# Nanobody design against a C5orf63 homolog

The target was glutaredoxin-like protein C5orf63 homolog isoform X1 from Gigantopelta aegis.

Target sequence: MGLFKCIMVTAVSVRVITRRVRIISRLFCHKSSNSTRRLPTVTLYTKHPCSLCDDAKHQLKPFSNRFHLEEVDITDPENKHWFEKYCYDIPVFHFEGKFLMKHKVNLQDFESALTKFETLSEQLNG

Starting nanobody, numbered sequentially along the chain: QVQLVETGGGLVQPGGSLRLSCTASGFALINYYTTWYRQAPGKQRELVAVISAGDGRTNYTDSVRGRFTISRDNTKNMVYLQMNSLKPEDTAVYYCNVFLDDSWGQGTQVTVSS

In silico complex, binder last:
């Protein structure tokens, strides 16, 4: 059906870093005769409640079929490192691990990152 | 501040092997989508291989698939490119980078010649 969809998998210990990677590997996938390109992972560092974070997620909805969203609650005790780093900056977005934007969504930068990743992925088809 | 240093290049005969190293300071490569690129004289920089953050899934362009292997050693904070069955066409400066980073190191020269 959708050749661009993937996968579910497992983990025992969950870290923010390993969660990001494991969310990618947890995407549900069919084996297919055509190669399936992996969606990039976008990580939102957030808390609850956070109206700015909710607004930011809403602005990215038009792109939701082009990336996988991972949310990291910085107030969770296991995420103390991220709380210390980002508590005054949320919402913060990383794109495949690299800081991309904070406070407000920059749609031009976001779509540019998506397009760059999609172009790179086309070169890896095989 | 991202700083990556490439080493391991050299002169090798066709069919030979080299291992390139990418060393990072100031950040942990396990957290990033890491890439090897290469640039031959007079050509644009082209993608070679990638390794994902975390679980380290790898992929390659068709020109190197089966001959090159990208890997990461998280203990040493290094990414490697093992290059086997080298061809004259592989002659280039090789660069490692993390995805979306605009700054590039000096690279390491690989020359495959008789």
């Amino acid at each position: 059906m959708g050749l661009f969809k993937c996968i579910m998998v497992t983990a025992v210990s969950v870290r923010v870093i390993t969660r990001r990677v494991r969310i990618i590997s947890r995407l549900f996938c069919h084996k297919s005769s055509n190669s399936t390109r992996r969606l990039p992972t976008v990580t939102l560092y957030t808390k609850h409640p956070c109206s700015l974070c909710d607004d930011a997620k809403h602005q990215l909805k038009p792109f939701s079929n082009r990336f996988h969203l991972e949310e990291v609650d910085i107030t969770d005790p296991e995420n103390k490192h991220w709380f210390e780093k980002y508590c005054y900056d949320i919402p913060v977005f990383h794109f495949e691990g690299k800081f991309l934007m904070k406070h407000k969504v920059n749609l031009q930068d976001f779509e540019s990152a998506l397009t760059k990743f999609e172009t790179l992925s086309e070169q890896l088809n095989g | 501040q991202v700083q990556l240093v490439e080493t391991g290049g050299g002169l090798v005969q066709p069919g030979g092997s080299l291992r390139l190293s990418c060393t990072a300071s100031g950040f942990a490569l396990i957290n990033y989508y890491t890439t090897w690129y290469r640039q031959a004289p007079g050509k644009q920089r082209e993608l070679v291989a990638v390794i994902s953050a975390g679980d380290g899934r790898t992929n390659y362009t068709d020109s190197v698939r089966g001959r090159f292997t990208i890997s990461r050693d998280n203990t040493k904070n290094m990414v490697y490119l093992q290059m086997n069955s080298l061809k004259p066409e592989d002659t280039a400066v090789y660069y490692c980078n993390v995805f979306l980073d605009d700054s590039w190191g000096q690279g390491t020269q690989v020359t495959v010649s008789s």

All structures and binding effects described here were computed, and none was measured.

## The loops facing target G97, K98 and R38

The first mutant combined Y32S and D101W. In the starting binder, Y32 in CDR1 lay against target G97 and K98, while D101 in CDR3 formed a salt bridge with K98. Calculations indicated that the pair strongly disfavored complex formation. No reliable binding arrangement emerged, perhaps because both partners of K98 changed at once. The starting design remained the parent, the best design so far.

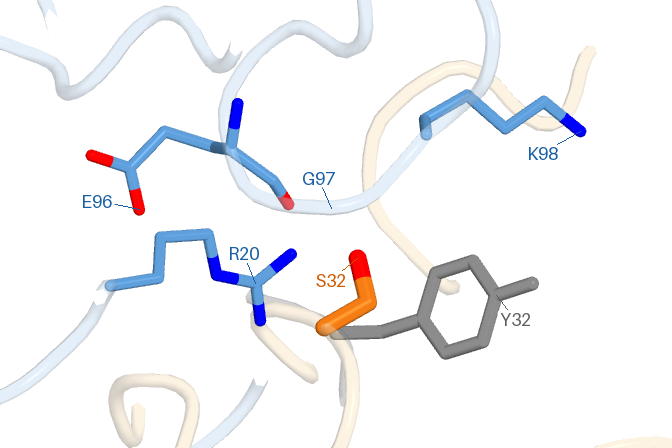
Y32S, overlaid on the parent's pose near target E96, G97 and K98, with the old side chain gray, the new one orange and target residues blue. Throughout, dashed lines are the polar contacts of just the one model drawn; the text goes by what most predictions agree on, which may be fewer bonds.

Three CDR1 swaps came next: L29F, Y32L and T34I. Of the old residues, only Y32 touched the target consistently, at G97 and K98. This mutant was predicted to outperform the parent and replaced it. L32 rested on G97, F29 and I34 made no lasting contact, and binder L100 reached target K116. Leucine may have fitted better than tyrosine, or the other swaps may have shaped the loop.

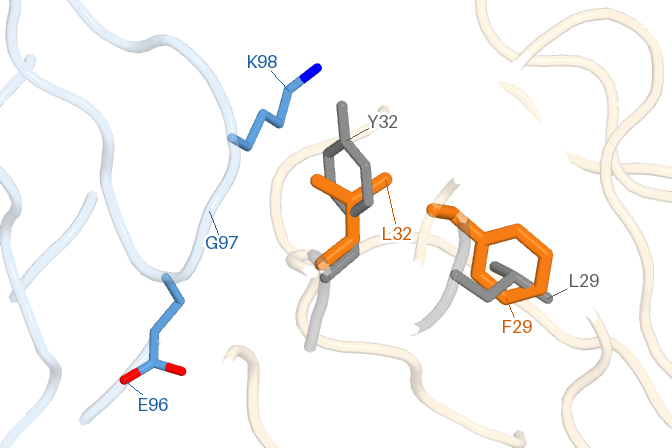
Y32L and L29F, with target E96, G97 and K98.

R57L, F99E and D101T were made together. R57 in CDR2 sat against the like-charged target R38, F99 in CDR3 nestled among target F95, K116, F117 and L120, and D101 now only grazed K98. The swaps sharply lowered predicted affinity and were discarded. The complex could not be modelled with confidence. Placing a carboxylate in the largely nonpolar site of F99 was a plausible cause, since burying a charge costs it its surrounding water.

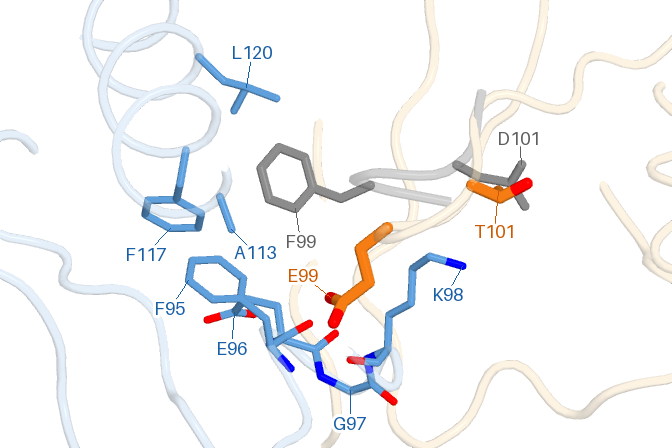
F99E and D101T, overlaid on the parent's pose near target F95, K98, F117 and L120.

Another mutant paired L32Y with R57T, replacing the binder's contacts with target G97 and R38, respectively. The computed result was a large loss in affinity, so the parent was kept. Y32 still met G97, T57 scarcely reached R38, and framework L47 lost target Q123. These modest changes did not explain so large a loss, and neither swap could be singled out.

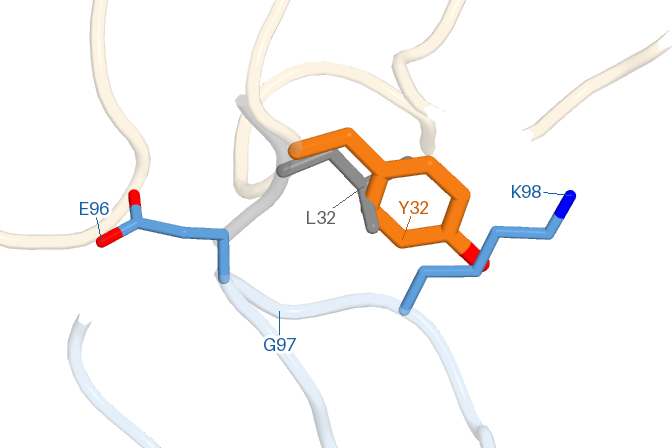
L32Y beside target E96, G97 and K98.

S52F, F99Y and L100A changed two loops. S52 had hydrogen-bonded to target R38, F99 had filled its nonpolar site, and L100 had touched target F95, K98, A113 and K116. The calculations indicated that this combination greatly disfavored binding, and it was dropped. No dependable model resulted. Removing a hydrogen bond, adding a hydroxyl to the F99 ring and shortening L100 could each have contributed.

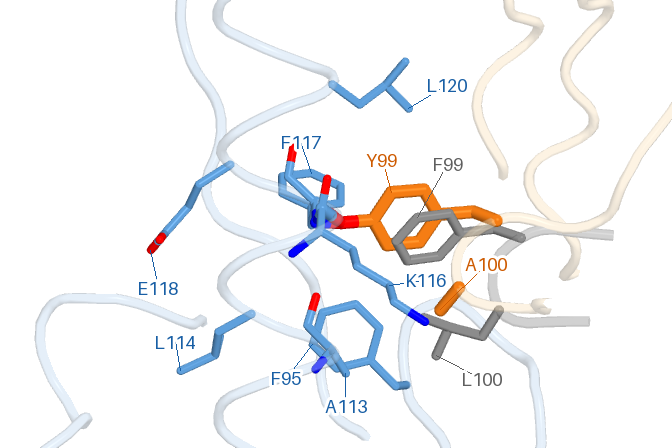
F99Y and L100A, with target F95, A113, K116, F117 and L120.

L32S alone replaced the leucine resting on target G97. The mutant was predicted to fall far short of the parent, which stayed in place. S32 merely brushed target E96, and binder L47 lost Q123. Glycine leaves its backbone exposed to a neighboring side chain, and serine was probably too short and polar to cover it.

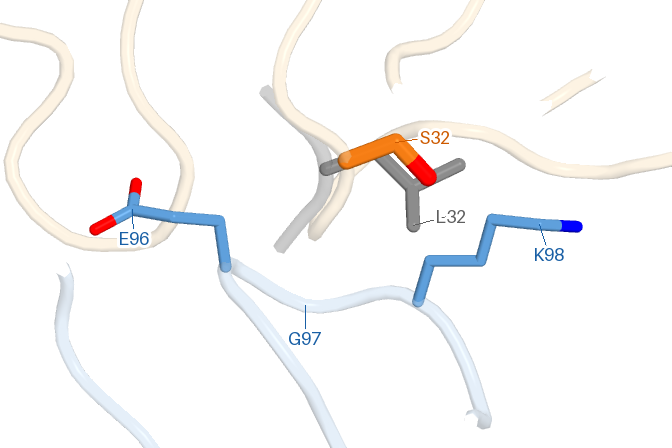
L32S near target E96, G97 and K98.

R57G removed the binder arginine that lay against target R38. This swap raised predicted affinity, and the mutant became the parent. G57 made no persistent target contact, so relief of repulsion between two positive charges was a likely reason. Glycine's flexibility may also have mattered. Leucine and threonine had removed the charge too, but their effects could not be separated from those of the accompanying swaps.

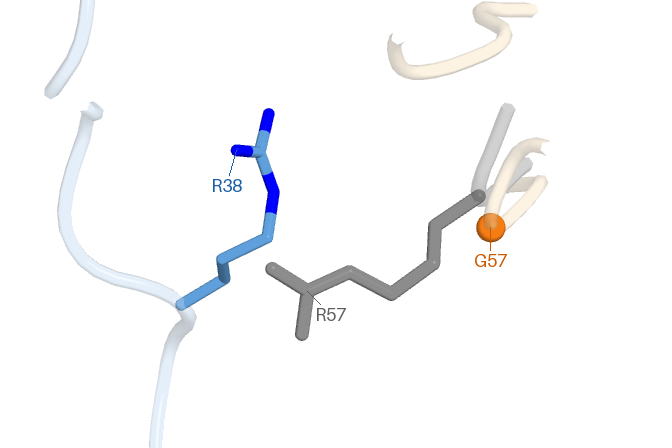
R57G beside target R38.

## The surface around target F95, E96 and F117

F99L exchanged the binder ring lying among target F95, K116, F117 and L120 for a branched side chain. The model gave a loss in affinity, and F99 was retained. L99 kept F95 and F117 and met E96, but no longer reached K116 or L120. Binder A53 gained a backbone hydrogen bond to E96 and L32 gained K98, while L47 lost Q123 and V98 lost K98. Hydrophobicity alone seemed insufficient here, because leucine spanned less of the site than phenylalanine.

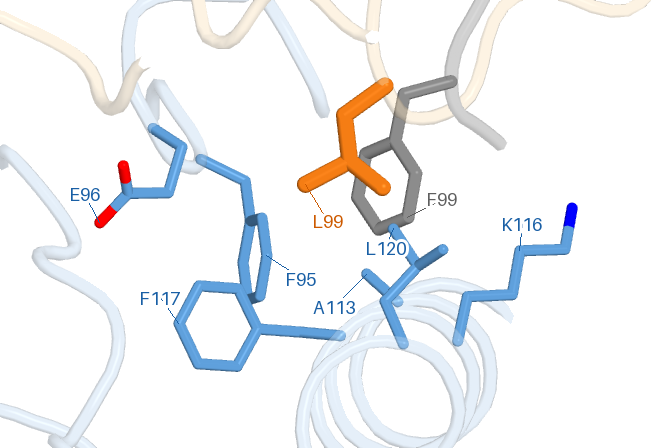
F99L among target F95, E96, K116, F117 and L120.

L32V and F99K altered the binder's contacts with target G97 and with the site around F95 and F117. Calculations indicated that the two swaps strongly disfavored association, and neither was kept. The binder's position on the target was uncertain. As with glutamate, a charge at position 99 probably suited the nonpolar surroundings poorly, although the shorter valine may have shared the blame.

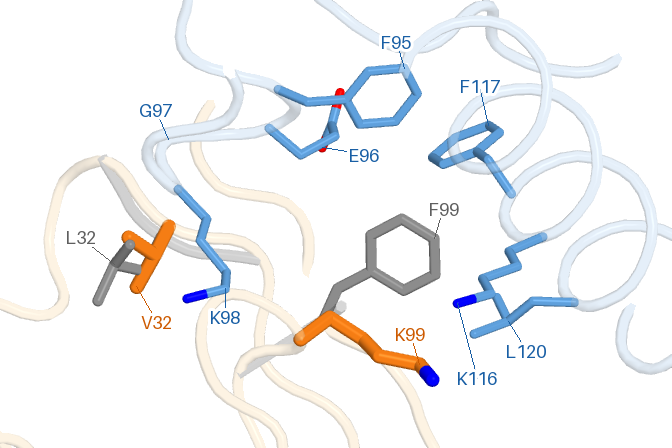
F99K and L32V, overlaid on the parent's pose near target F95, G97, F117 and L120.

I30E and Y33L both lay in CDR1. I30 had no regular target contact, whereas Y33 touched target E96, F117 and L120 and formed a backbone-to-backbone hydrogen bond with E96. The mutant was predicted to bind better than the parent and succeeded it. L33 preserved all these interactions, E30 made no lasting contact, and binder L32 gained target K98. Leucine evidently could serve in place of the ring, but the contacts did not reveal which swap brought the gain.

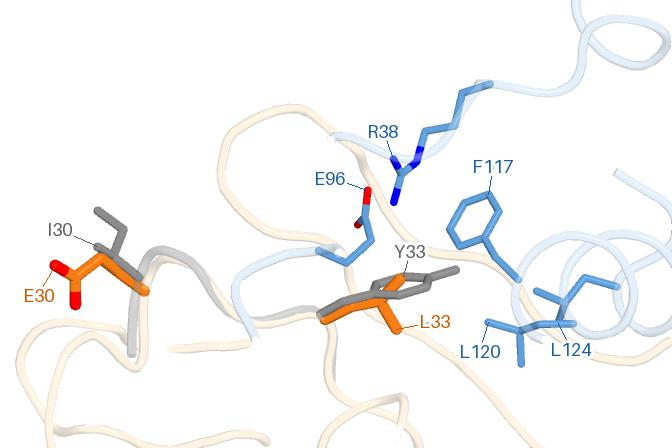
Y33L and I30E, with target E96, F117 and L120.

L33V was then combined with G56S. L33 held the contacts just described, and G56 in CDR2 lightly touched target R38. Together the swaps greatly lowered predicted affinity and were set aside. V33 retained only its packing against E96, losing the hydrogen bond, F117 and L120. S56 had no stable contact, and binder V50 lost L120. Valine probably lacked the reach needed, though the loss of a flexible glycine could also have counted.

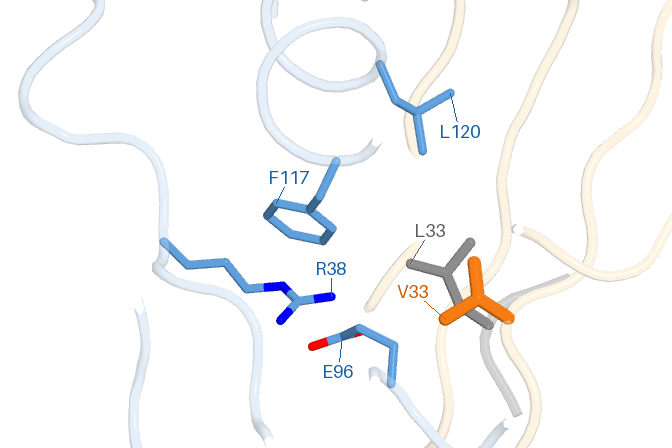
L33V near target E96, F117 and L120.

A28F and L33I replaced an alanine touching target W82 and the leucine bridging E96, F117 and L120. The computed outcome was a steep drop in affinity, leaving the parent unchanged. F28 contacted target H81 as well as W82, but I33 lost L120 and the backbone hydrogen bond. Binder V50 also lost L120, and S52 lost its bond to R38. Isoleucine, like valine, branches next to the backbone, which may have hindered pairing with E96, although neither was tested alone.

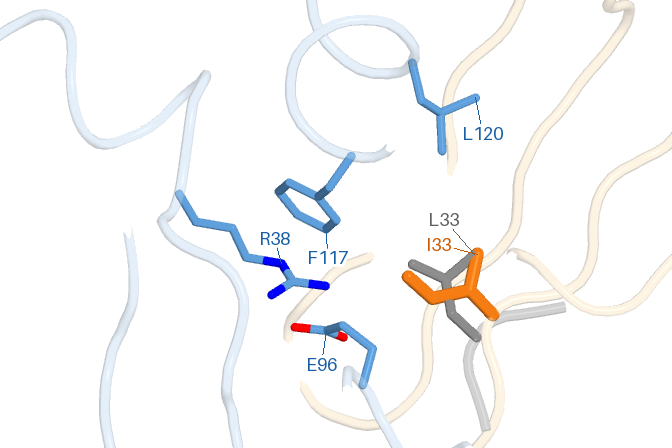
L33I near target R38, E96, F117 and L120.

## The target's L120–L124 helix and its neighbors

L32I and N59Y changed the binder leucine on target G97 and K98 and the CDR2 asparagine on target L124. Calculations indicated that the pair disfavored complex formation, and it was not adopted. Y59 kept L124 and hydrogen-bonded to R38, binder T35 reached L120, and A53 bonded to E96 through its backbone. However, both I32 and D101 lost K98. Weaker coverage of that lysine may have outweighed the new contacts.

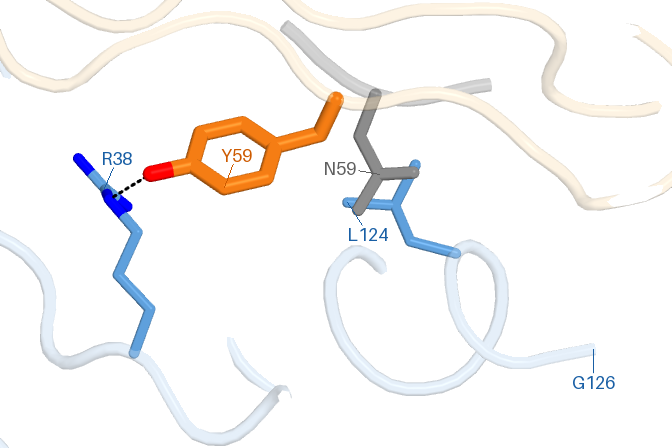
N59Y beside target R38 and L124.

L33Q, N59S and D101G replaced binder residues touching, in turn, the E96, F117 and L120 surface, L124, and K98. This mutant was predicted to bind far less well than the parent and was discarded. Q33 kept the backbone bond to E96 and added a hydrogen bond to R38, but left F117 and L120. S59 still touched L124 and F99 gained E96, while V50 lost L120, L32 and L100 lost K98, and G101 hardly met it. A new polar bond apparently could not offset the lost packing.

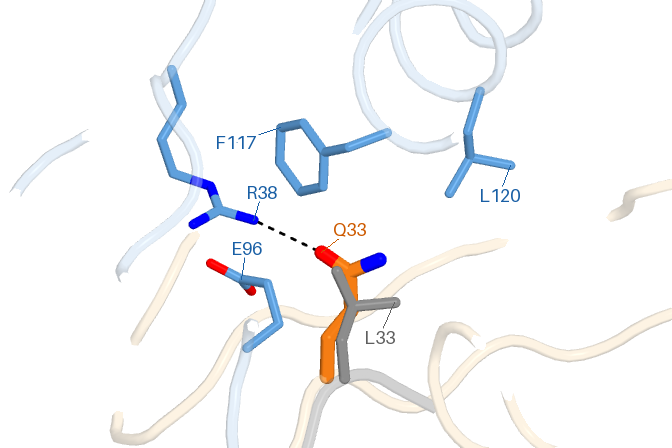
L33Q among target R38, E96, F117 and L120.

V50L enlarged the CDR2 residue lying against target L120 and L124. The swap left predicted affinity about the same, and the parent kept V50. L50 touched the same two leucines, but binder L33 lost L120 and L47 lost Q123. The extra bulk seemed to redistribute the packing without improving it.

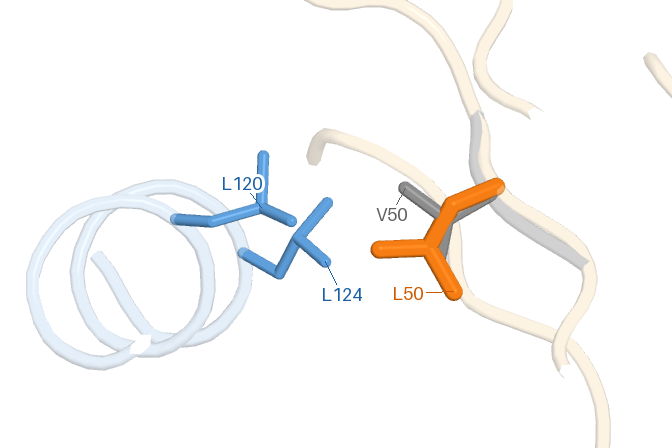
V50L beside target L120 and L124, with the parent overlaid on the mutant's pose.

S52G, V98I and L100F were introduced together. S52 had bonded to target R38, V98 had touched K98, and binder L100 had met F95, K98, A113 and K116. The model returned a loss in affinity, so the parent stood. G52 only skimmed R38, and I98 kept K98. F100 traded F95 for the target's own L100, while binder L33 lost L120. The missing hydrogen bond and the altered packing were both plausible causes.

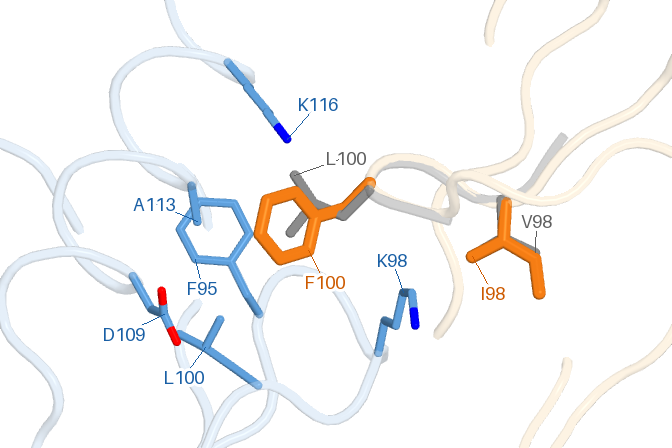
L100F and V98I, with target F95, K98, L100, A113 and K116.

## What the predictions favored

The best design carried L29F, I30E, Y32L, Y33L, T34I and R57G. It was predicted to bind far better than the starting nanobody, with a confidently modelled interface.

Final sequence: QVQLVETGGGLVQPGGSLRLSCTASGFAFENLLITWYRQAPGKQRELVAVISAGDGGTNYTDSVRGRFTISRDNTKNMVYLQMNSLKPEDTAVYYCNVFLDDSWGQGTQVTVSS

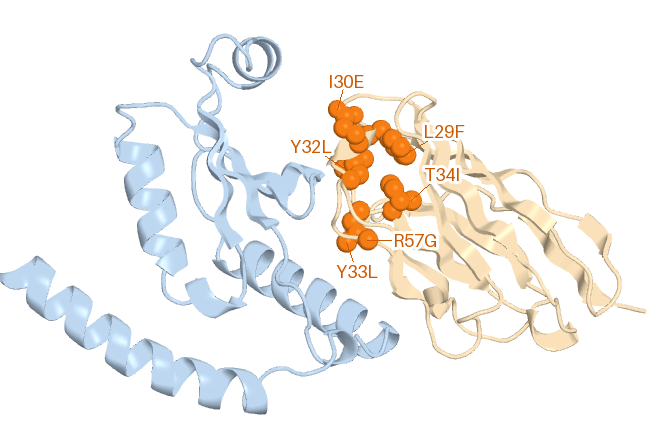
The final complex, with the target pale blue, the binder pale orange and side chains differing from the start as orange spheres.

The predictions favored a continuous nonpolar face on the binder. Phenylalanine at 99 spanned target F95, K116, F117 and L120, with L100 beside it. Leucine at 32 covered G97 and K98, and leucine at 33 reached F117 and L120 while its backbone bonded to E96. L47, V50 and N59 lay along the helix bearing L124, and either valine or leucine served at 50.

Around this face, the favored design kept hydrogen bonds from S52 to target R38 and from R65 to the backbone of L124, with A28 on W82 and V98 and D101 against K98. Near R38, glycine was preferred to arginine at 57.

The clearest swaps to avoid were serine at 32 and leucine at 99, each tested alone. Evidence from combined swaps also argued against charges at 99 and against valine, isoleucine or glutamine at 33. Added hydrogen bonds did not rescue predicted binding in mutants that gave up packing on K98, F117 or L120.